Q: The target is a calponin-homology (CH) domain-containing protein from Bilateria, possibly just one domain of it: MTLGMIWTIILRFAIQDISVEETSAKEGLLLWCQRKTAPYRNVNVQNFHTSWKDGLALCALIHRHRPDLIDYAKLRKDDPIGNLNTAFEVAEKYLDIPKMLDAEDIVNTPKPDEKAIMTYVSCFYHAFAGAELTSTR

The starting minibinder is: NFFSFLFKDYSEKEREKQIELAVRLMPEFFELFRKEFGDSSKERARELRKQFISFFKAHGFSEAQAIFFYAIFIKALQ

Co-folded model of the target and the binder:
Amino acid sequence: MTLGMIWTIILRFAIQDISVEETSAKEGLLLWCQRKTAPYRNVNVQNFHTSWKDGLALCALIHRHRPDLIDYAKLRKDDPIGNLNTAFEVAEKYLDIPKMLDAEDIVNTPKPDEKAIMTYVSCFYHAFAGAELTSTR
Amino acid sequence: NFFSFLFKDYSEKEREKQIELAVRLMPEFFELFRKEFGDSSKERARELRKQFISFFKAHGFSEAQAIFFYAIFIKALQ
């Protein structure tokens, strides 16, 4: 099978539901992030830009579902690059989520690209929401 | 599907054209940078990501769309 055929299949499968109403997707994803990170008092997800800059929200999402992968208690808010890279490495190695974002770009941009962050966070939703449905059956 | 927000402003026909373009661009990018995929350094990987995103943006995709397509591209190489 050629690489073009593989990319075609993956692309069409990934976006086959594009015709679904869009206005609630951002709000639904935000609510999911808020619910999953609620136990983490140092995480307060309010948006898909500045709330993610210190990397703790990503680490909390991972820890909430896979506490074995991140020693969350040792993370500090004052090392955002370290926190982001921890999340990126863990997601790539254990969750099959490619490194899509750059930690330095996020930290050095006052308001990171909202849609880029939503795209990355959506990968976590699909990885974890699918696993939860499987485990409850 | 939470990826639908990337394509919300496009008709079904326009989205099909975007998919067809992305499918054509991925092998073009791979051939342009083929020799660089043999280098496993983290610095080279970060640079290839930036080059991929720039390549797709030059063809009219938003940065977020380019990042989405980059994830698909990399997964297919694994």

A: All structures and binding outcomes here are computed, not measured.

Q: The first trial makes two binder swaps, F2L in the N-terminal loop and K75Q in helix 4. What happens?

A: Predicted affinity decreases sharply. F2 originally rests against target A25, G28, L29 and Y125, while K75 touches target P98 and forms a salt bridge and a backbone hydrogen bond with target D96. Glutamine cannot keep that charge pair, but the variant has no reliable placement, so either swap could be responsible.

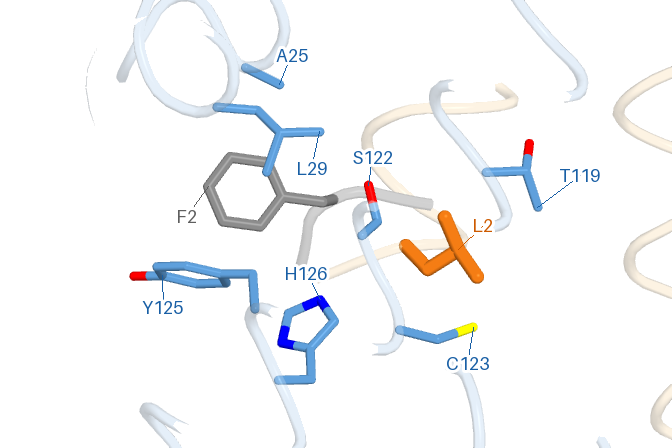
F2L near target A25, L29 and Y125, with the old side chain gray, the new one orange and target residues blue. Dashes in these pictures mark polar contacts in a single prediction; some don't hold up in repeat predictions, and the text doesn't count them.

Q: What about S4H in helix 1 with P27L in helix 2?

A: The pair is strongly disfavored by the calculation. In the starting design, S4 lies against target I18 and P27 against target W7. Both replacements are larger and may crowd those spots, though no trustworthy complex emerges to show it.

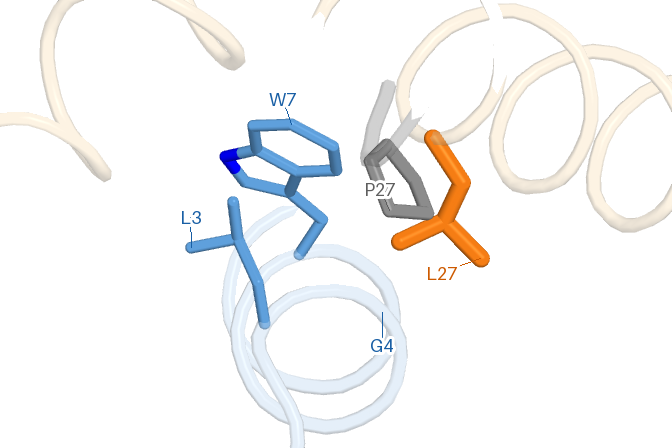
P27L beside target L3, G4 and W7.

Q: And F5Y in helix 1 with E16R in helix 2?

A: This is a far poorer predicted binder, with an uncertain position on the target. F5 contacts target K115, M118 and T119, where tyrosine would add a polar hydroxyl. E16 pairs with target R12, so arginine could turn attraction into repulsion.

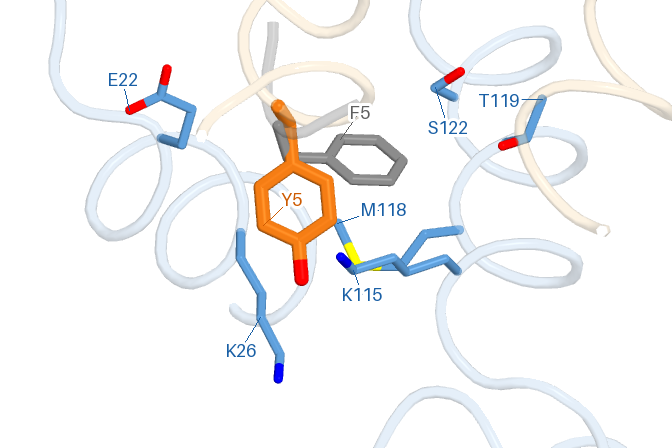
F5Y near target K115, M118 and T119.

Q: How does E16D fare alongside I72D in helix 4?

A: It is predicted to bind much worse, and its orientation is unresolved. Aspartate keeps the charge of E16 but has less reach toward target R12. I72 nestles against target I10 and L11, and burying a charge among those hydrocarbon side chains is probably costly.

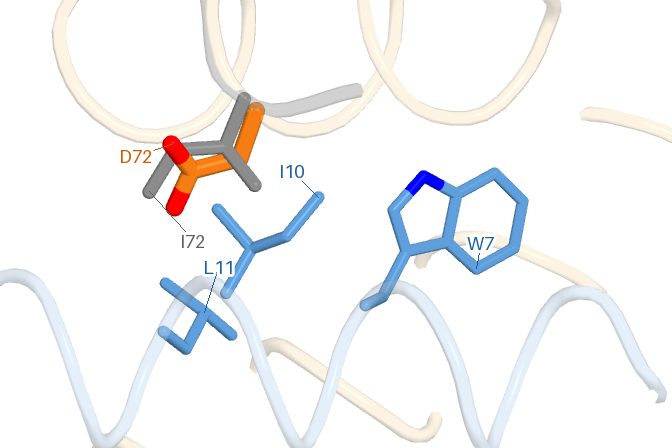
I72D, laid onto the earlier design's pose, with target W7, I10 and L11.

Q: What comes of F5I with I53K in helix 3?

A: Predicted affinity increases, and this becomes the current lead. Position 5 moves from target K115, M118 and T119 to target E22 and A25. I53 had no consistent partner, whereas K53 grazes target M100. Binder R49 gains contact with target K99 but loses its hydrogen bond to the M100 backbone. The contacts don't reveal which swap helps.

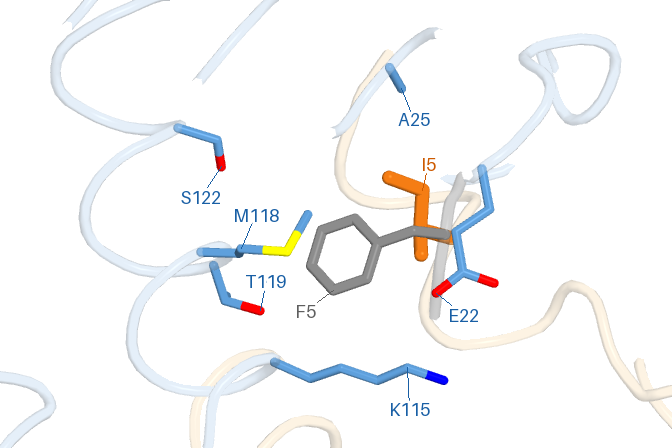
F5I among target E22, A25, K115 and M118.

Q: What do R15F in helix 2 and F73I in helix 4 do to the current lead?

A: They are computed to be highly unfavorable. R15 sits against target I18 and F73 against target W7. Removing a ring next to that tryptophan may weaken packing, but without a dependable complex this is conjecture.

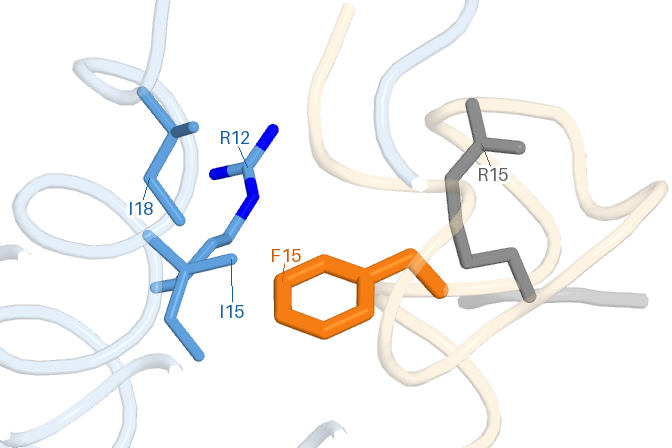
R15F near target R12, I15 and I18.

Q: And K50R in helix 3 with K75M?

A: Predicted binding is much worse. K50 only brushes target D102 and D105, and R50 finds no lasting partner. M75 keeps target P98 but gives up both bonds to D96, meeting target I9 and F13 as the binder shifts. Losing the positive charge may remove an anchor.

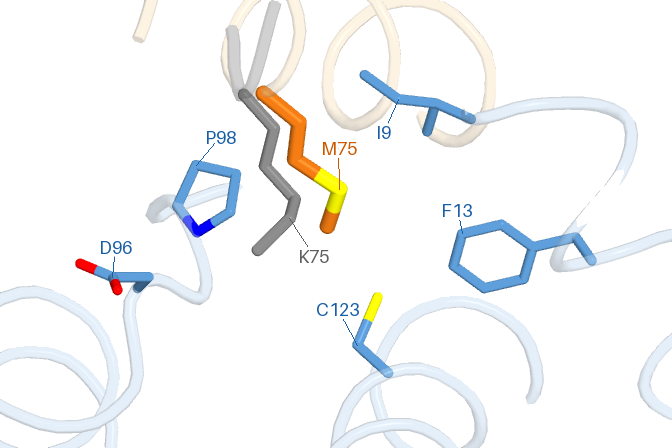
K75M with target I9, F13, D96 and P98.

Q: How about V23R in helix 2 with A64W in helix 4?

A: The calculation disfavors them. V23 contacts target T8, while R23 holds on to nothing consistently. W64 touches the same target K115 and A116 as alanine, so its bulk earns no new partners. Binder N1, F3 and F7 also lose contacts.

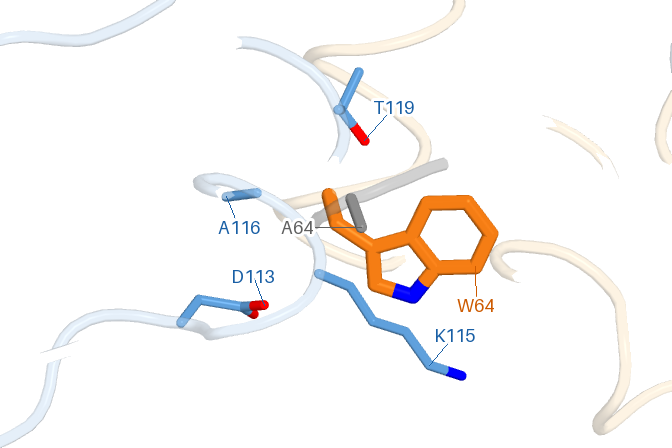
A64W beside target D113, K115 and A116.

Q: What follows from M26I in helix 2 with I72P?

A: Predicted affinity falls steeply, leaving no credible binding arrangement. In the current lead, M26 touches target W7, and I72 touches target I10 and L11. Proline lacks a backbone NH and could distort helix 4 right at this hydrophobic patch.

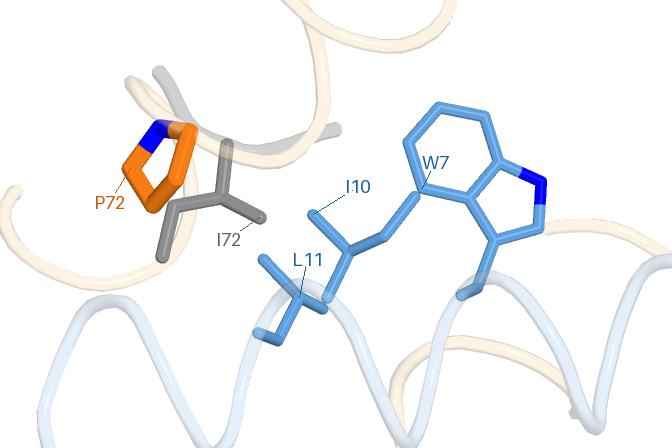
I72P near target W7, I10 and L11.

Q: And P27I with I74Y in helix 4?

A: The result is a much poorer predicted binder that cannot be placed with confidence. P27 lies on target W7, and I74 just reaches target P98. As with leucine earlier, a larger hydrophobe at 27 may fit badly, though the tyrosine could also be the cause.

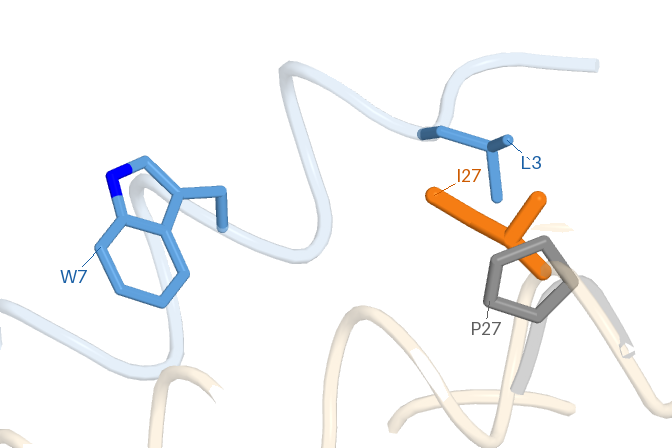
P27I next to target L3 and W7.

Q: What about R46V in helix 3 with Y70F in helix 4?

A: Predicted affinity is essentially unchanged, so the current lead stays. Valine gives up R46's salt bridges to target D102 and E104, while position 70 skims target K99 with either ring. Those bridges seem dispensable, unless something compensates, such as binder I67's new contact with target T119.

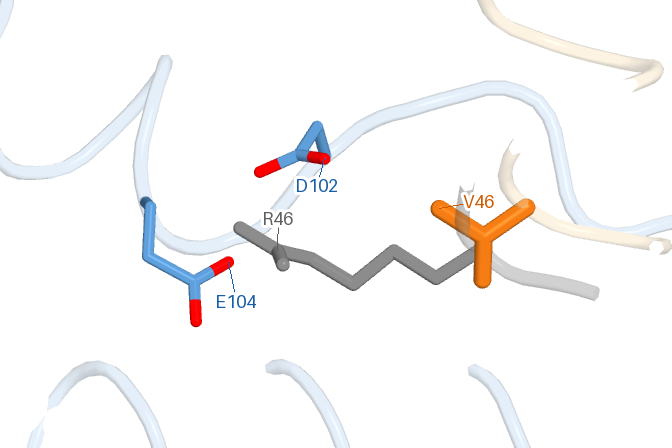
R46V near target D102 and E104.

Q: How does F2Y do with K75Q?

A: The combination is computed to be very unfavorable, with no reliable placement. F2 here touches target A25, L29, S122 and Y125. K75Q again removes the charge facing target D96, making it a shared suspect, although position 2 changes both times too.

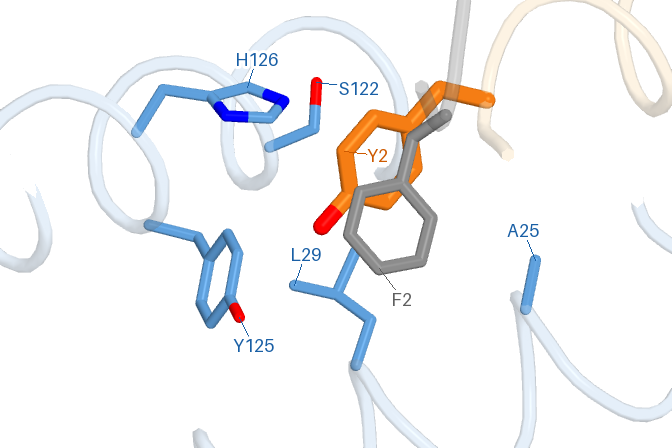
F2Y among target A25, L29, S122 and Y125.

Q: What happens with E63Y and I67V, both in helix 4?

A: Predicted affinity increases greatly, making this the current lead. E63 places a negative charge against target D113; tyrosine keeps that contact without the likely repulsion and also reaches target A116. The smaller V67 lets go of A116 but retains target M100 and L101. Binder R49 and K53 gain salt bridges to target D102, while R46 loses its own. Charge relief and a snugger fit are plausible reasons, but neither swap is tested alone.

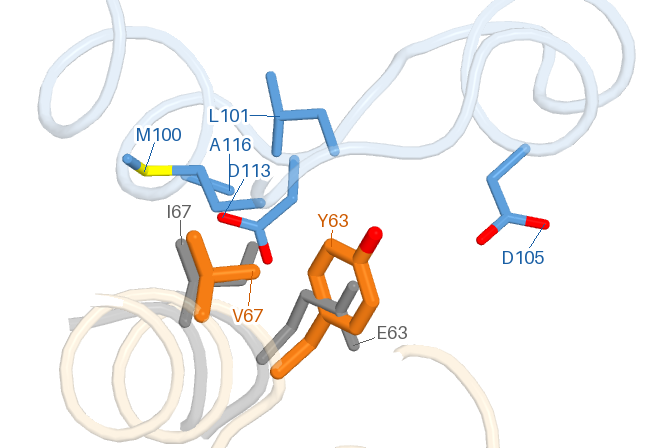
I67V and E63Y with target M100, L101, D113 and A116.

Q: And F2M with P27N?

A: This design is predicted to bind better and becomes the current lead. F2 by now touches target L29, M118 and S122, whereas the flexible M2 settles against M118 and T119. Position 27 trades target W7 for a faint contact with target L3. Binder K75 also regains its hydrogen bond to the target D96 backbone. The credit cannot be divided between the swaps.

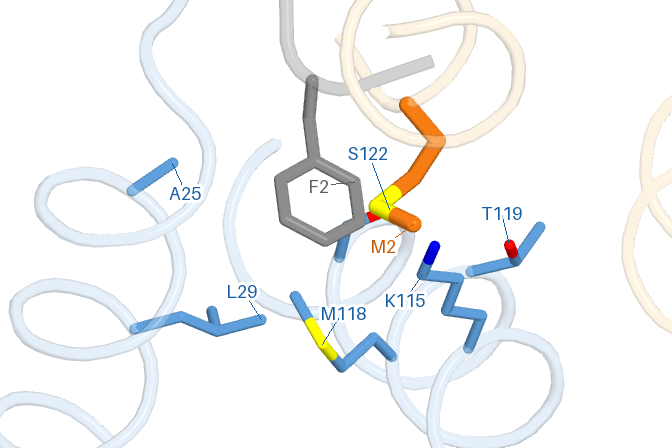
F2M near target L29, M118, T119 and S122.

Q: What is the effect of M26F with K53P?

A: The calculation strongly disfavors it and yields no convincing complex. M26 has no steady target partner at this stage, but K53 bonds to the backbone of target M100 and pairs with D102. Proline can do neither and may kink helix 3.

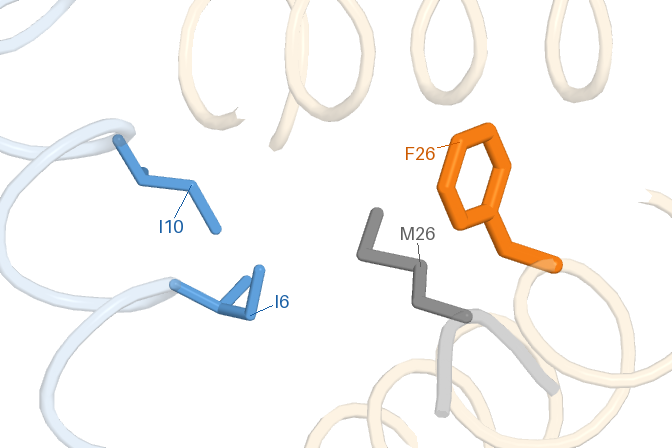
M26F near target I6 and I10.

Q: How do A71G and K75R in helix 4 fare?

A: Predicted binding is about the same, and the current lead is kept. A71 rests on target M100, while glycine only grazes M100 and P98. R75 keeps P98 but loses both bonds to target D96. Those particular bonds therefore seem nonessential, although retaining a positive charge nearby may still matter.

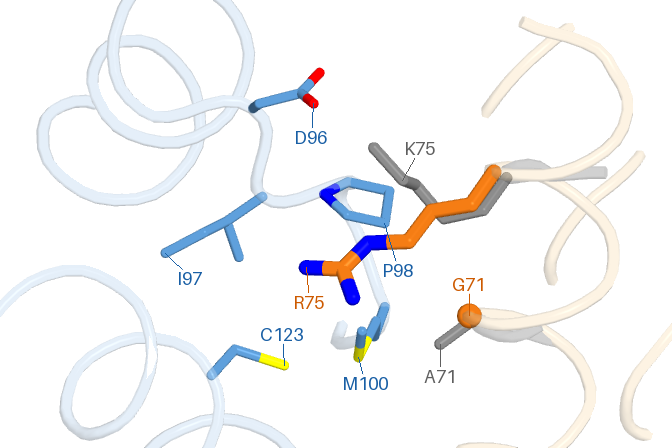
K75R and A71G with target D96, P98 and M100.

Q: And F3M in helix 1 with R46D?

A: Predicted affinity decreases, so neither swap is kept. Position 3 has no stable target contact before or after. D46 loses the salt bridge to target E104, and binder L6 loses target K115. Since valine at 46 was tolerated earlier, a negative charge near an acidic patch seems a likelier problem than the missing bridge.

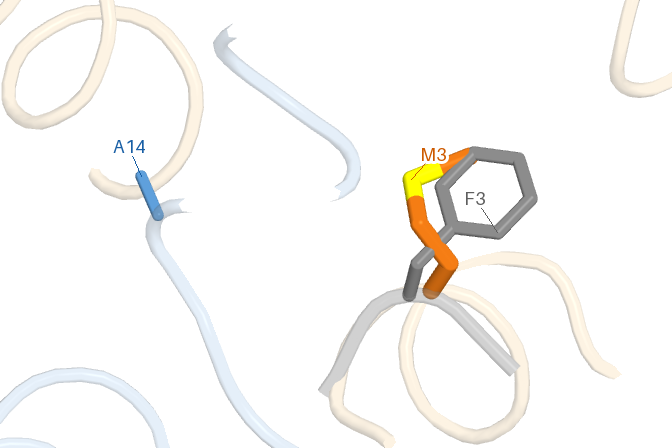
F3M near target A14.

Q: Which design comes out best overall?

A: The one carrying F2M, F5I, P27N, I53K, E63Y and I67V. It is a far better predicted binder than the start, and its interface is modelled with confidence: NMFSILFKDYSEKEREKQIELAVRLMNEFFELFRKEFGDSSKERARELRKQFKSFFKAHGFSYAQAVFFYAIFIKALQ

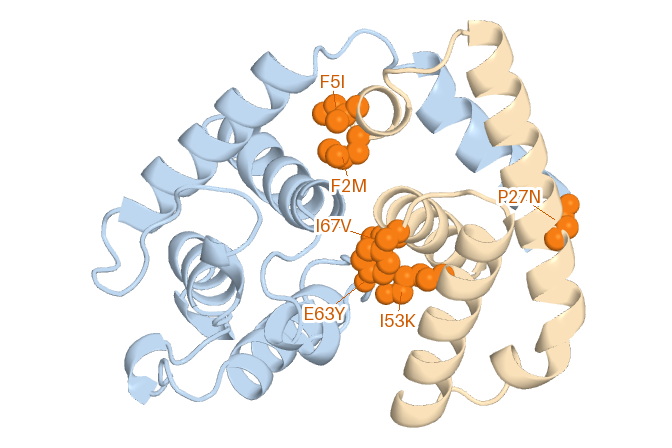
The whole final complex, with the target pale blue, the binder pale orange and side chains that differ from the start as orange spheres.

Q: What does this target want from a binder?

A: The predictions favor a largely hydrophobic face on helix 4. Binder V67, Y70 and A71 gather around target M100, F68 meets T119, I72 meets I10 and I74 meets P98. They also favor an uncharged aromatic at 63 beside target D113 and A116, and a small residue at 64. Near the N-terminus, flexible or branched hydrophobes work in the model, with binder M2 on target M118 and T119, and I5 on E22 and K115.

Positive side chains suit the target's acidic residues: binder R49 and K53 pair with D102, K75 with D96, K42 with E89 and K8 with E22. The bridge from binder R46 to target E104 appears optional.

The calculations argue against negative charge at binder 46, 63 or 72, proline at 53 or 72, a neutral residue at 75, and large hydrophobes at 27 or 64. Every swap comes paired with another, so each of these preferences remains an inference.